The target is a DUF1145 domain-containing protein from Myxococcia.

Target sequence: MQKQSVWIIWIGSLAAMLLGSGWIETVGRWAFGLTLVAHIVEFIIYRSLFQRAGGSMGHHFVQTLIYGLFHWTPIKERLEAEEVS

Starting binder sequence: SVAAIETELGSVEGLEGIIEGIIDIEKNLLELVKDTNPPAAFLLTLTIEPHEAVLDAVKEKKEEVKEALAAAKEASN

The predicted pose of the binder on its target:
Amino acid sequence: MQKQSVWIIWIGSLAAMLLGSGWIETVGRWAFGLTLVAHIVEFIIYRSLFQRAGGSMGHHFVQTLIYGLFHWTPIKERLEAEEVS
Amino acid sequence: SVAAIETELGSVEGLEGIIEGIIDIEKNLLELVKDTNPPAAFLLTLTIEPHEAVLDAVKEKKEEVKEALAAAKEASN
């Protein structure tokens, strides 16, 4: 549920920029582009976390590109719990 | 090596600047539309919140790298 809430941003921004006008179109373009850049930044920062977590790096890239913090946060929390134990 | 950690610090600082710029843009856009275009304001509000969480994570990483750099410089004296 929490992870799927990001689709409101993606669908909302795409709908705004493709179907909207004026300020709604402008905001849609910025929201889409800025979110995309932020998710790429997240992937770069957390690449080593993903290497430690296992699984394919391509899977982590796609998941981070779409879901951003909703993908890497549970992984970070899991690995931190394992280190403390 | 000290040089490798300094490069990593510069990279993290660049990423911090990018995220800060993103949030500034979003907050400025929010101020332009919040009274006149509620759907645009709502979208921006939903977008800003996770980006602020990303900035917090970047700042945490930056401090980790700074600590590593200080330790590396101490070890090389």
């Amino acid at each position: 549920m929490q992870k799927q809430s990001v689709w409101i941003i993606w669908i909302g921004s795409l709908a705004a920029m493709l179907l909207g006008s004026g300020w709604i179109e402008t905001v849609g373009r910025w929201a889409f582009g800025l979110t995309l850049v932020a998710h790429i930044v997240e992937f770069i920062i957390y690449r080593s976390l993903f290497q430690r977590a296992g699984g394919s790096m391509g899977h982590h890239f796609v998941q981070t590109l779409i879901y951003g913090l909703f993908h890497w946060t549970p992984i970070k929390e899991r690995l931190e719990a394992e280190e403390v134990s | 090596s000290v040089a490798a950690i300094e490069t990593e610090l510069g990279s993290v600082e660049g990423l911090e600047g990018i995220i800060e710029g993103i949030i500034d843009i979003e907050k400025n856009l929010l101020e332009l539309v919040k009274d006149t275009n509620p759907p645009a304001a709502f979208l921006l509000t939903l977008t800003i919140e996770p980006h602020e969480a990303v900035l917090d994570a970047v700042k945490e990483k930056k401090e980790e790298v700074k600590e590593a750099l200080a330790a590396a410089k101490e070890a090389s004296n």

Every structure and binding outcome here is computed, not measured.

## Mutant 1: V33Y

What does V33Y, an aromatic ring in place of a small branched side chain, do in the binder's first helix?

Prediction: It is predicted to impair binding, so the starting design remains the running best. Neither version can be placed reliably on the target, leaving no contacts to explain the result.

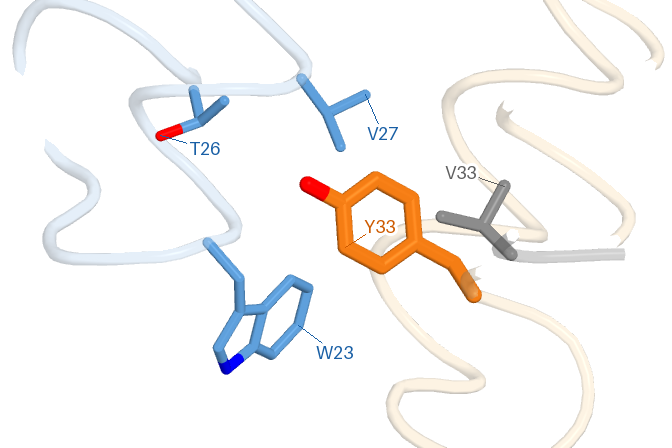
V33Y beside target W23, T26 and V27, with the old side chain gray, the new one orange and target residues blue. In every panel, a dashed line is a polar contact in that particular model; the text goes by what most predictions agree on, which may be fewer bonds.

## Mutant 2: A57V

How does A57V, which adds two methyl groups in the second helix, compare with the start?

Prediction: This mutant is a poorer predicted binder and is dropped. Valine suits helices less well than alanine, which may contribute, but neither design has a dependable pose.

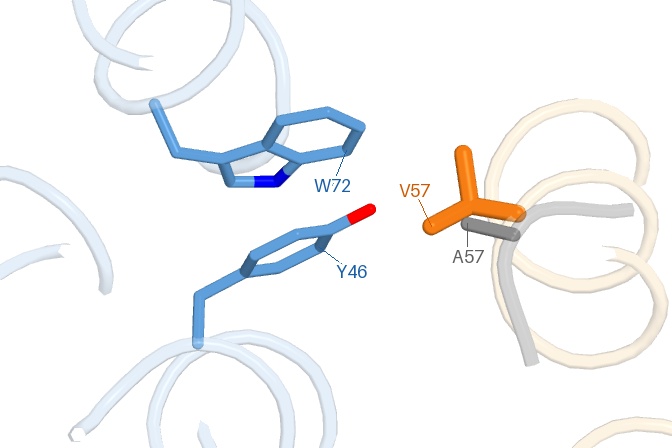
A57V with target Y46 and W72.

## Mutant 3: V54Y

What follows when V54Y puts a large ring on the second helix?

Prediction: V54Y is predicted to impair binding, and valine stays. The binder's placement is uncertain before and after, so the cause is unclear.

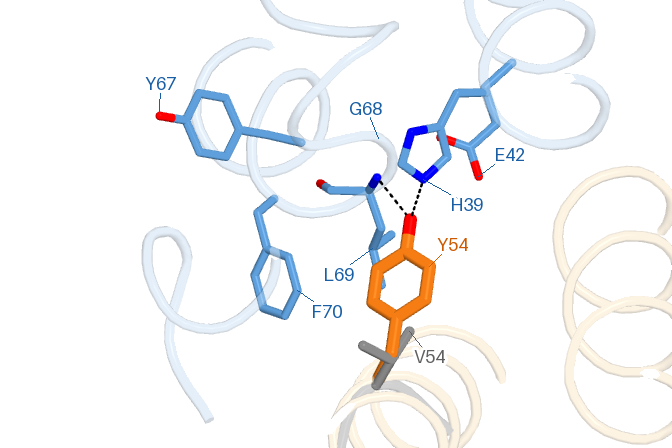
V54Y near target H39, E42 and L69, with the old binder laid onto the new pose.

## Mutant 4: N37M

N37M makes a polar residue in the binder's loop hydrophobic. How does it fare?

Prediction: The result is a poorer predicted binder, and N37 is retained. Asparagine often supports turns, though without a trustworthy complex that explanation is only a guess.

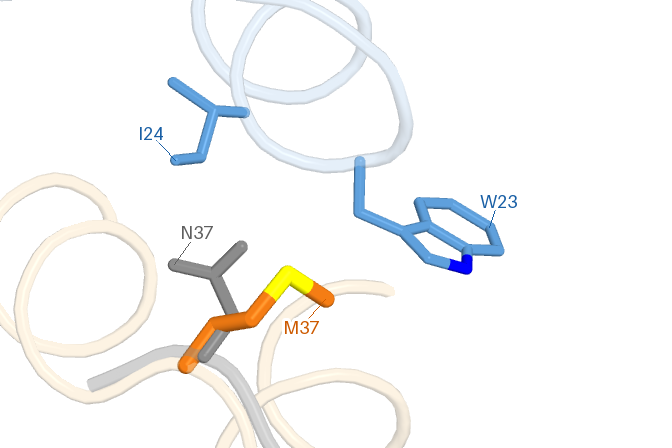
N37M with target W23 and I24.

## Mutant 5: L46V

What is the effect of shortening a second-helix side chain with L46V?

Prediction: L46V is predicted to improve binding greatly and becomes the running best. The binder now takes a well-defined position, with V46 just grazing target I9. Since valine contributes so little contact, the gain may come from removing bulk that obstructs docking.

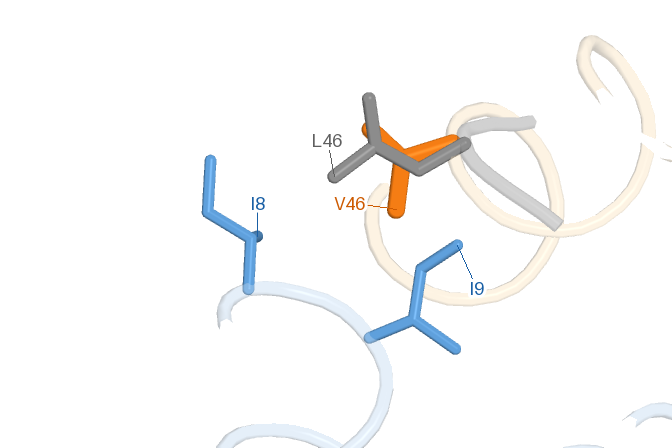
L46V with target I8 and I9.

## Mutant 6: V58A

With L46V in place, what does trimming the second helix by V58A do?

Prediction: Predicted binding is about the same, and the mutation is not kept. Binder V58 rests against target I45, whereas alanine hardly reaches it, and binder V54 also loses its packing with target L69. These contacts appear dispensable in this design.

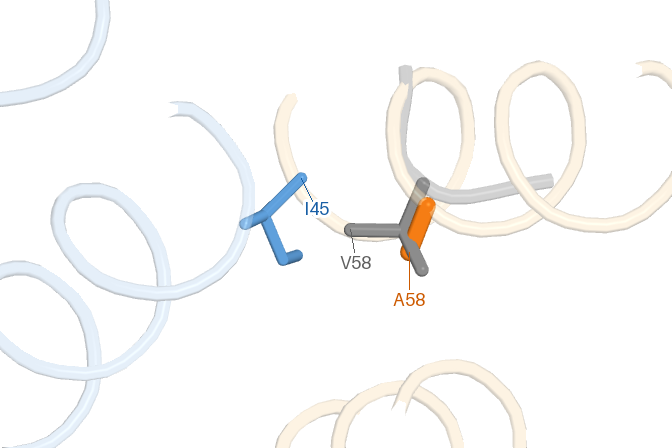
V58A with target I45.

## Mutant 7: H51M

H51M exchanges a polar ring in the second helix for a flexible hydrophobic chain. What happens?

Prediction: This is a far poorer predicted binder, so histidine stays. Binder H51 lies against target T35 and A38, but with methionine no reliable pose remains. A polar side chain may be a better neighbour for the hydroxyl of target T35.

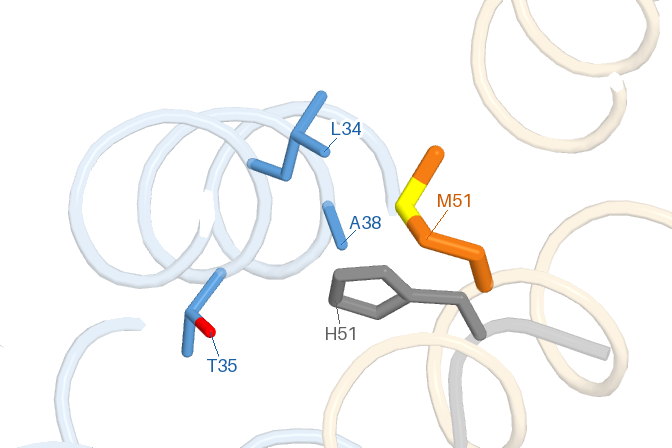
H51M with target L34, T35 and A38.

## Mutant 8: I19L+L32Q

How does the first-helix pair I19L+L32Q compare with the running best?

Prediction: The pair is predicted to improve binding, and both mutations join L46V. Binder L19 meets target A38 and V41, as isoleucine does, and Q32 keeps leucine's contact with target W23. Leucine may fit better at 19, or glutamine may suit a partly exposed tryptophan, but the partners are unchanged and neither mutation can be credited alone.

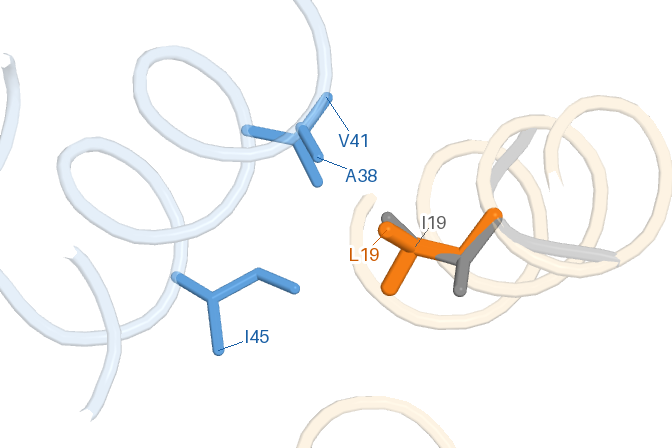
I19L with target A38, V41 and I45.

## Mutant 9: I5T+V46I

What comes of I5T+V46I, which adds a hydroxyl to the first helix and lengthens a side chain in the second?

Prediction: Together they are predicted to impair binding severely, and both are discarded. Binder position 5 has no consistent target partner either way. V46 only brushes target M1, I8 and I9, while I46 presses against I9, and binder K61 loses target I45. Extra bulk at 46 may shift the helix, consistent with leucine's poor showing there, though I5T could also weaken the fold.

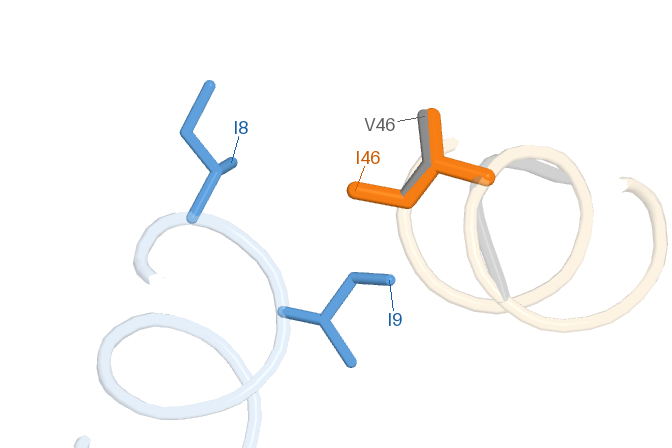
V46I with target I8 and I9.

## Mutant 10: I22F+L43Y

I22F+L43Y places an aromatic ring on each helix. How does the design respond?

Prediction: It becomes a much poorer predicted binder, and the running best stands. Binder I22 nestles among target L34, V37 and A38, and L43 among target G12, S13, V27 and A31. The mutant has no dependable placement, suggesting that one or both rings are too large for these sites.

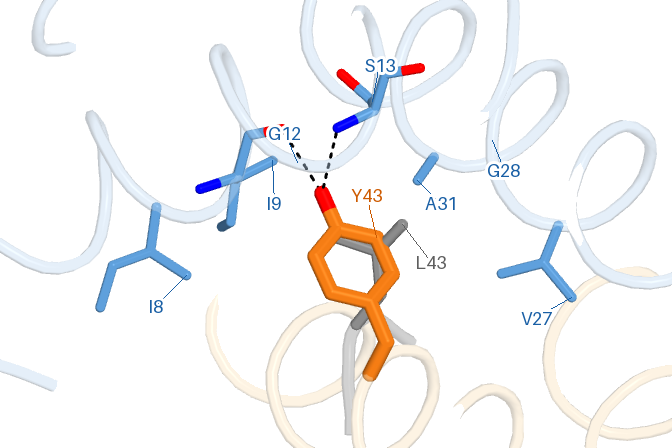
L43Y with target G12, S13, V27 and A31 among its neighbours.

## Mutant 11: L19I+T47V

What happens when L19I+T47V restores isoleucine in the first helix and removes a hydroxyl from the second?

Prediction: The combination is predicted to impair binding sharply and is set aside. Beforehand, binder L19 contacts target A38 and V41, and T47 lightly touches target I9, A31 and T35. Afterwards the pose is uncertain. Isoleucine at 19 allows docking in mutant 5, which casts suspicion on T47V without isolating it.

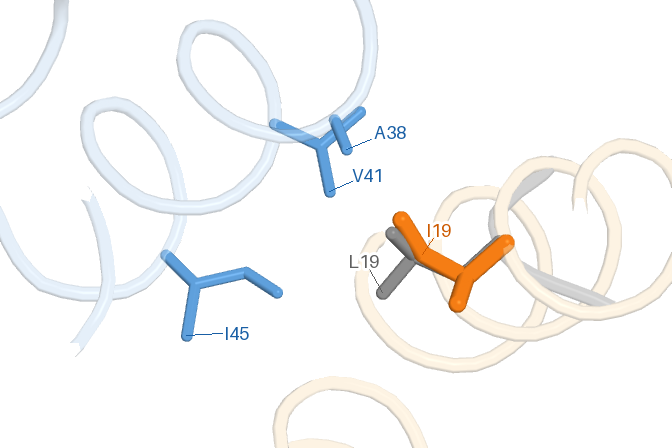
L19I with target A38, V41 and I45.

## Mutant 12: Q32V+V33K

Q32V+V33K makes one first-helix residue hydrophobic and its neighbour charged. What is the outcome?

Prediction: A far poorer predicted binder results, and neither mutation is kept. Binder Q32 and V33 both lean on target W23, whereas the mutant lacks a clear docking position. Lysine may spoil a hydrophobic contact with the ring, or valine at 32 may weaken the helix.

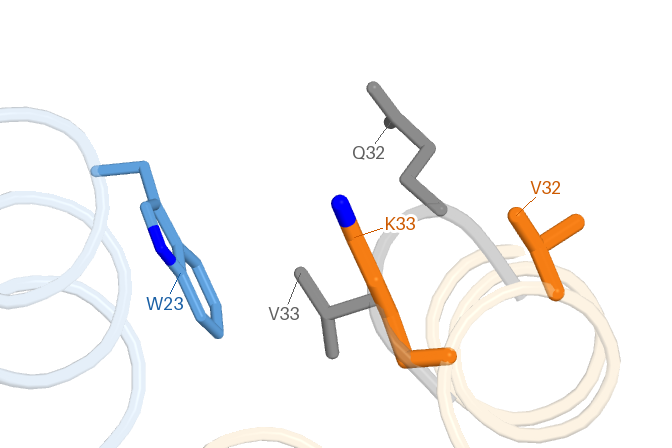
Q32V+V33K with target W23.

## Mutant 13: P50F

What does replacing a second-helix proline through P50F do?

Prediction: P50F is predicted to impair binding greatly, so proline stays. Binder P50 contacts target M1, and phenylalanine additionally reaches target V6, I9, H39, L69 and F70. Binder V46 gains packing with target I9, H51 a hydrogen bond to target T35, and E64 a salt bridge with target K76. However, binder L43 loses target V27, and K61 loses target I45. The ring may push the binder into a less favorable seating despite the added contacts.

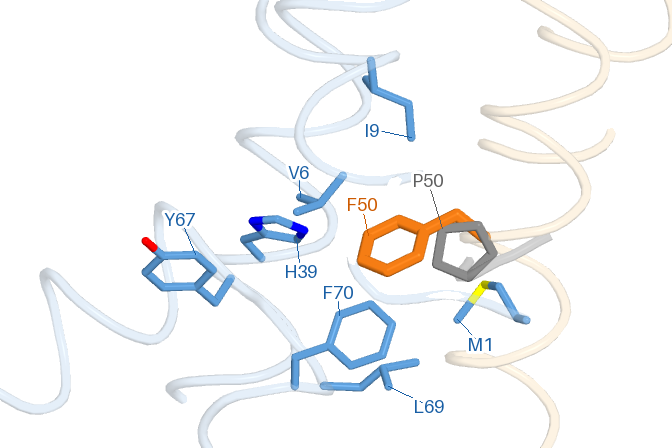
P50F with target M1, V6, I9, H39, Y67, L69 and F70.

## Mutant 14: L43F

How does L43F, a single aromatic substitution in the second helix, fare?

Prediction: This mutant is a much poorer predicted binder and is dropped. Leucine fits against target G12, S13, V27 and A31, while phenylalanine leaves no reliable pose. As mutant 10 also suggests, these small target residues seem to form a hollow that takes leucine but not a rigid ring.

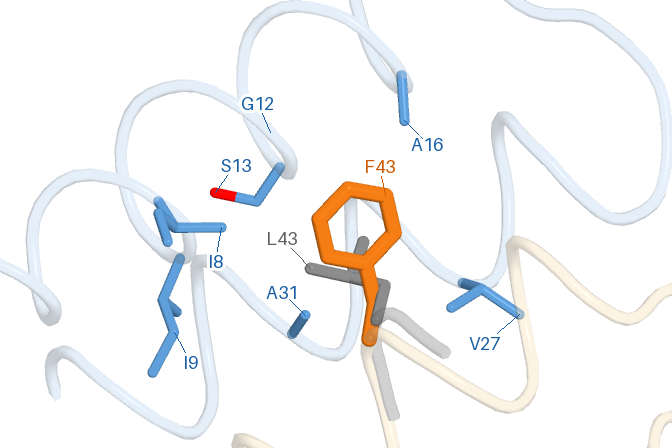
L43F near target G12, S13, A16, V27 and A31.

## Mutant 15: E26I

What is the effect of E26I, which trades a first-helix charge for a hydrophobic branch?

Prediction: It is predicted to impair binding heavily, and glutamate is retained. Binder E26 lies along target L34, yet isoleucine leaves the complex ill-defined. That contact alone does not explain the loss. Glutamate may offer its carbon chain for packing while keeping its charged tip in water.

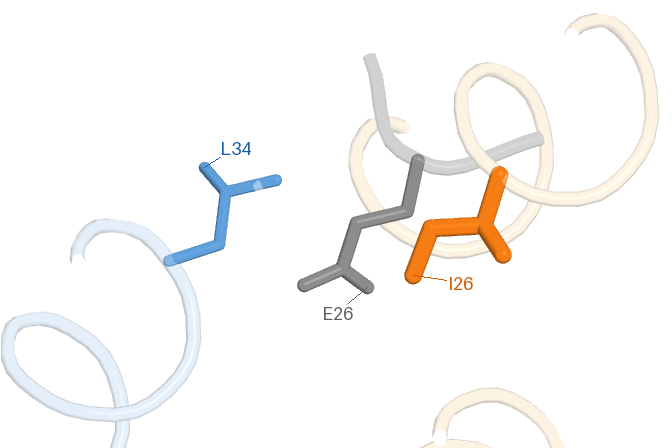
E26I with target L34.

## Mutant 16: L15G

L15G removes a first-helix side chain altogether. What follows?

Prediction: The mutant is a better predicted binder and becomes the running best. Binder L15 contacts target V41, I44 and I45, whereas glycine only skims V41 and I45. In exchange, binder I18 gains packing with target V41, and K61 with target Y46. Removing leucine plausibly lets the helices settle more closely.

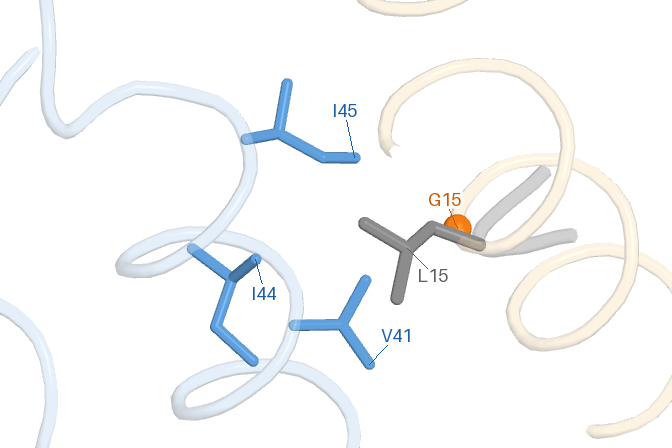
L15G with target V41, I44 and I45.

## Mutant 17: V54M

With L15G carried forward, what does the longer side chain of V54M do in the second helix?

Prediction: V54M is predicted to impair binding and is not adopted. Valine contacts target E42, L69 and W72. Methionine exchanges target L69 for Y46, and binder H51 gains a hydrogen bond to target T35. Since tyrosine also fares worse here, a compact side chain seems to fit best.

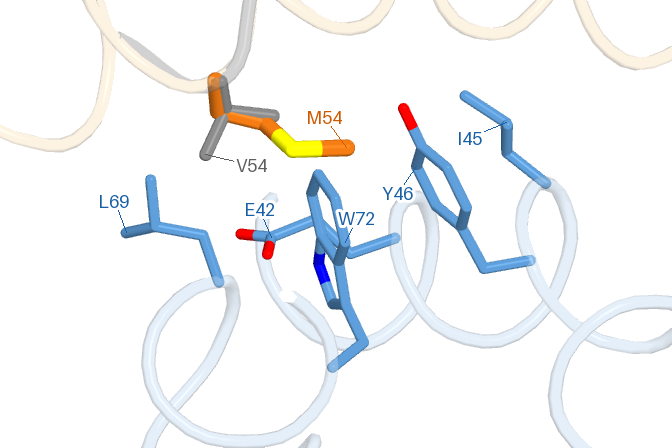
V54M with target E42, I45, Y46, L69 and W72.

## Mutant 18: Q32R+H51E

How does Q32R+H51E, adding a positive charge to the first helix and a negative one to the second, compare?

Prediction: Predicted binding is essentially unchanged, so the running best stands. Binder R32 still contacts target W23, while E51 only grazes target L34, T35 and A38, giving up histidine's closer packing. Binder N37 gains target I24, but L43 loses target V27 and T47 loses target A31. These changes may be minor or may offset one another.

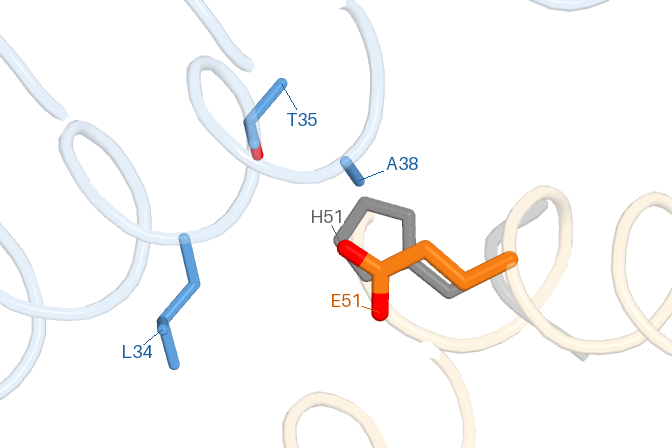
H51E, from the double mutant, with target L34, T35 and A38.

## Mutant 19: H51E

What does H51E do by itself in the second helix?

Prediction: It leaves predicted binding about level, and histidine is kept. Packing against target T35 and A38 again gives way to light contact, and binder T47 loses target A31. Set beside H51M, this suggests that polarity matters more than close packing at 51.

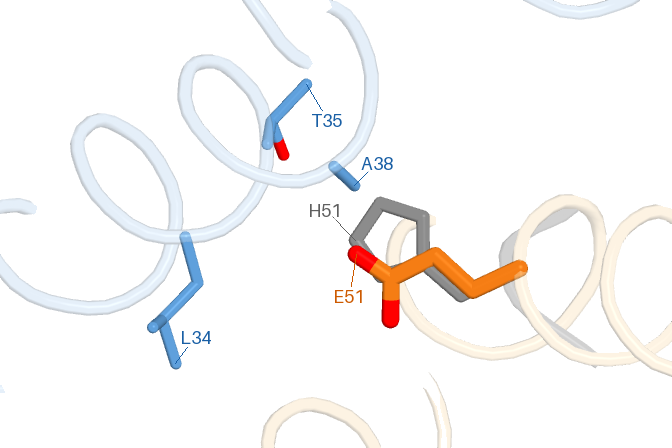
H51E alone, with target L34, T35 and A38.

## What the predictions favor

The best design overall is mutant 16, which carries L15G+I19L+L32Q+L46V and is a far better predicted binder than the start, with a confidently modelled interface.

Final binder sequence: SVAAIETELGSVEGGEGILEGIIDIEKNLLEQVKDTNPPAAFLLTVTIEPHEAVLDAVKEKKEEVKEALAAAKEASN

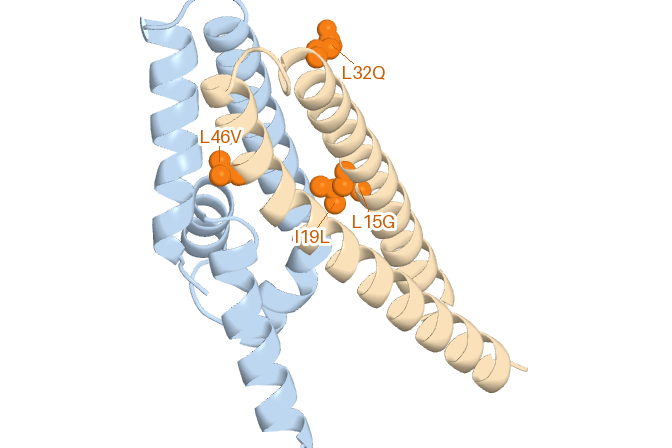
The whole final complex, with the target pale blue, the binder pale orange and side chains that differ from the start as orange spheres.

The predictions favor two helices presenting mostly aliphatic side chains to the target's helical surface. On the binder's first helix, I18, L19, I22, I25 and L29 cover target W30, L34, V37, A38 and V41, while Q32 and V33 meet target W23. On the second, binder A40, L43, L44 and T47 cover target V27 and A31, with L43 also reaching target G12 and S13. Farther along, binder V54, A57, V58 and K61 engage target E42, I45, Y46, L69 and W72.

Fit appears to matter more than bulk. The favored binder residues are glycine at 15, leucine at 43, valine at 46 and 54, and proline at 50. Polar residues have a place too, with glutamate preferred at 26 and histidine or glutamate at 51.

The predictions disfavor the aromatic substitutions tried at binder positions 33, 43, 50 and 54, longer side chains at 46 and 54, and hydrophobic replacements at 26 and 51. Against this target, more contacts or a greasier surface need not mean better predicted binding.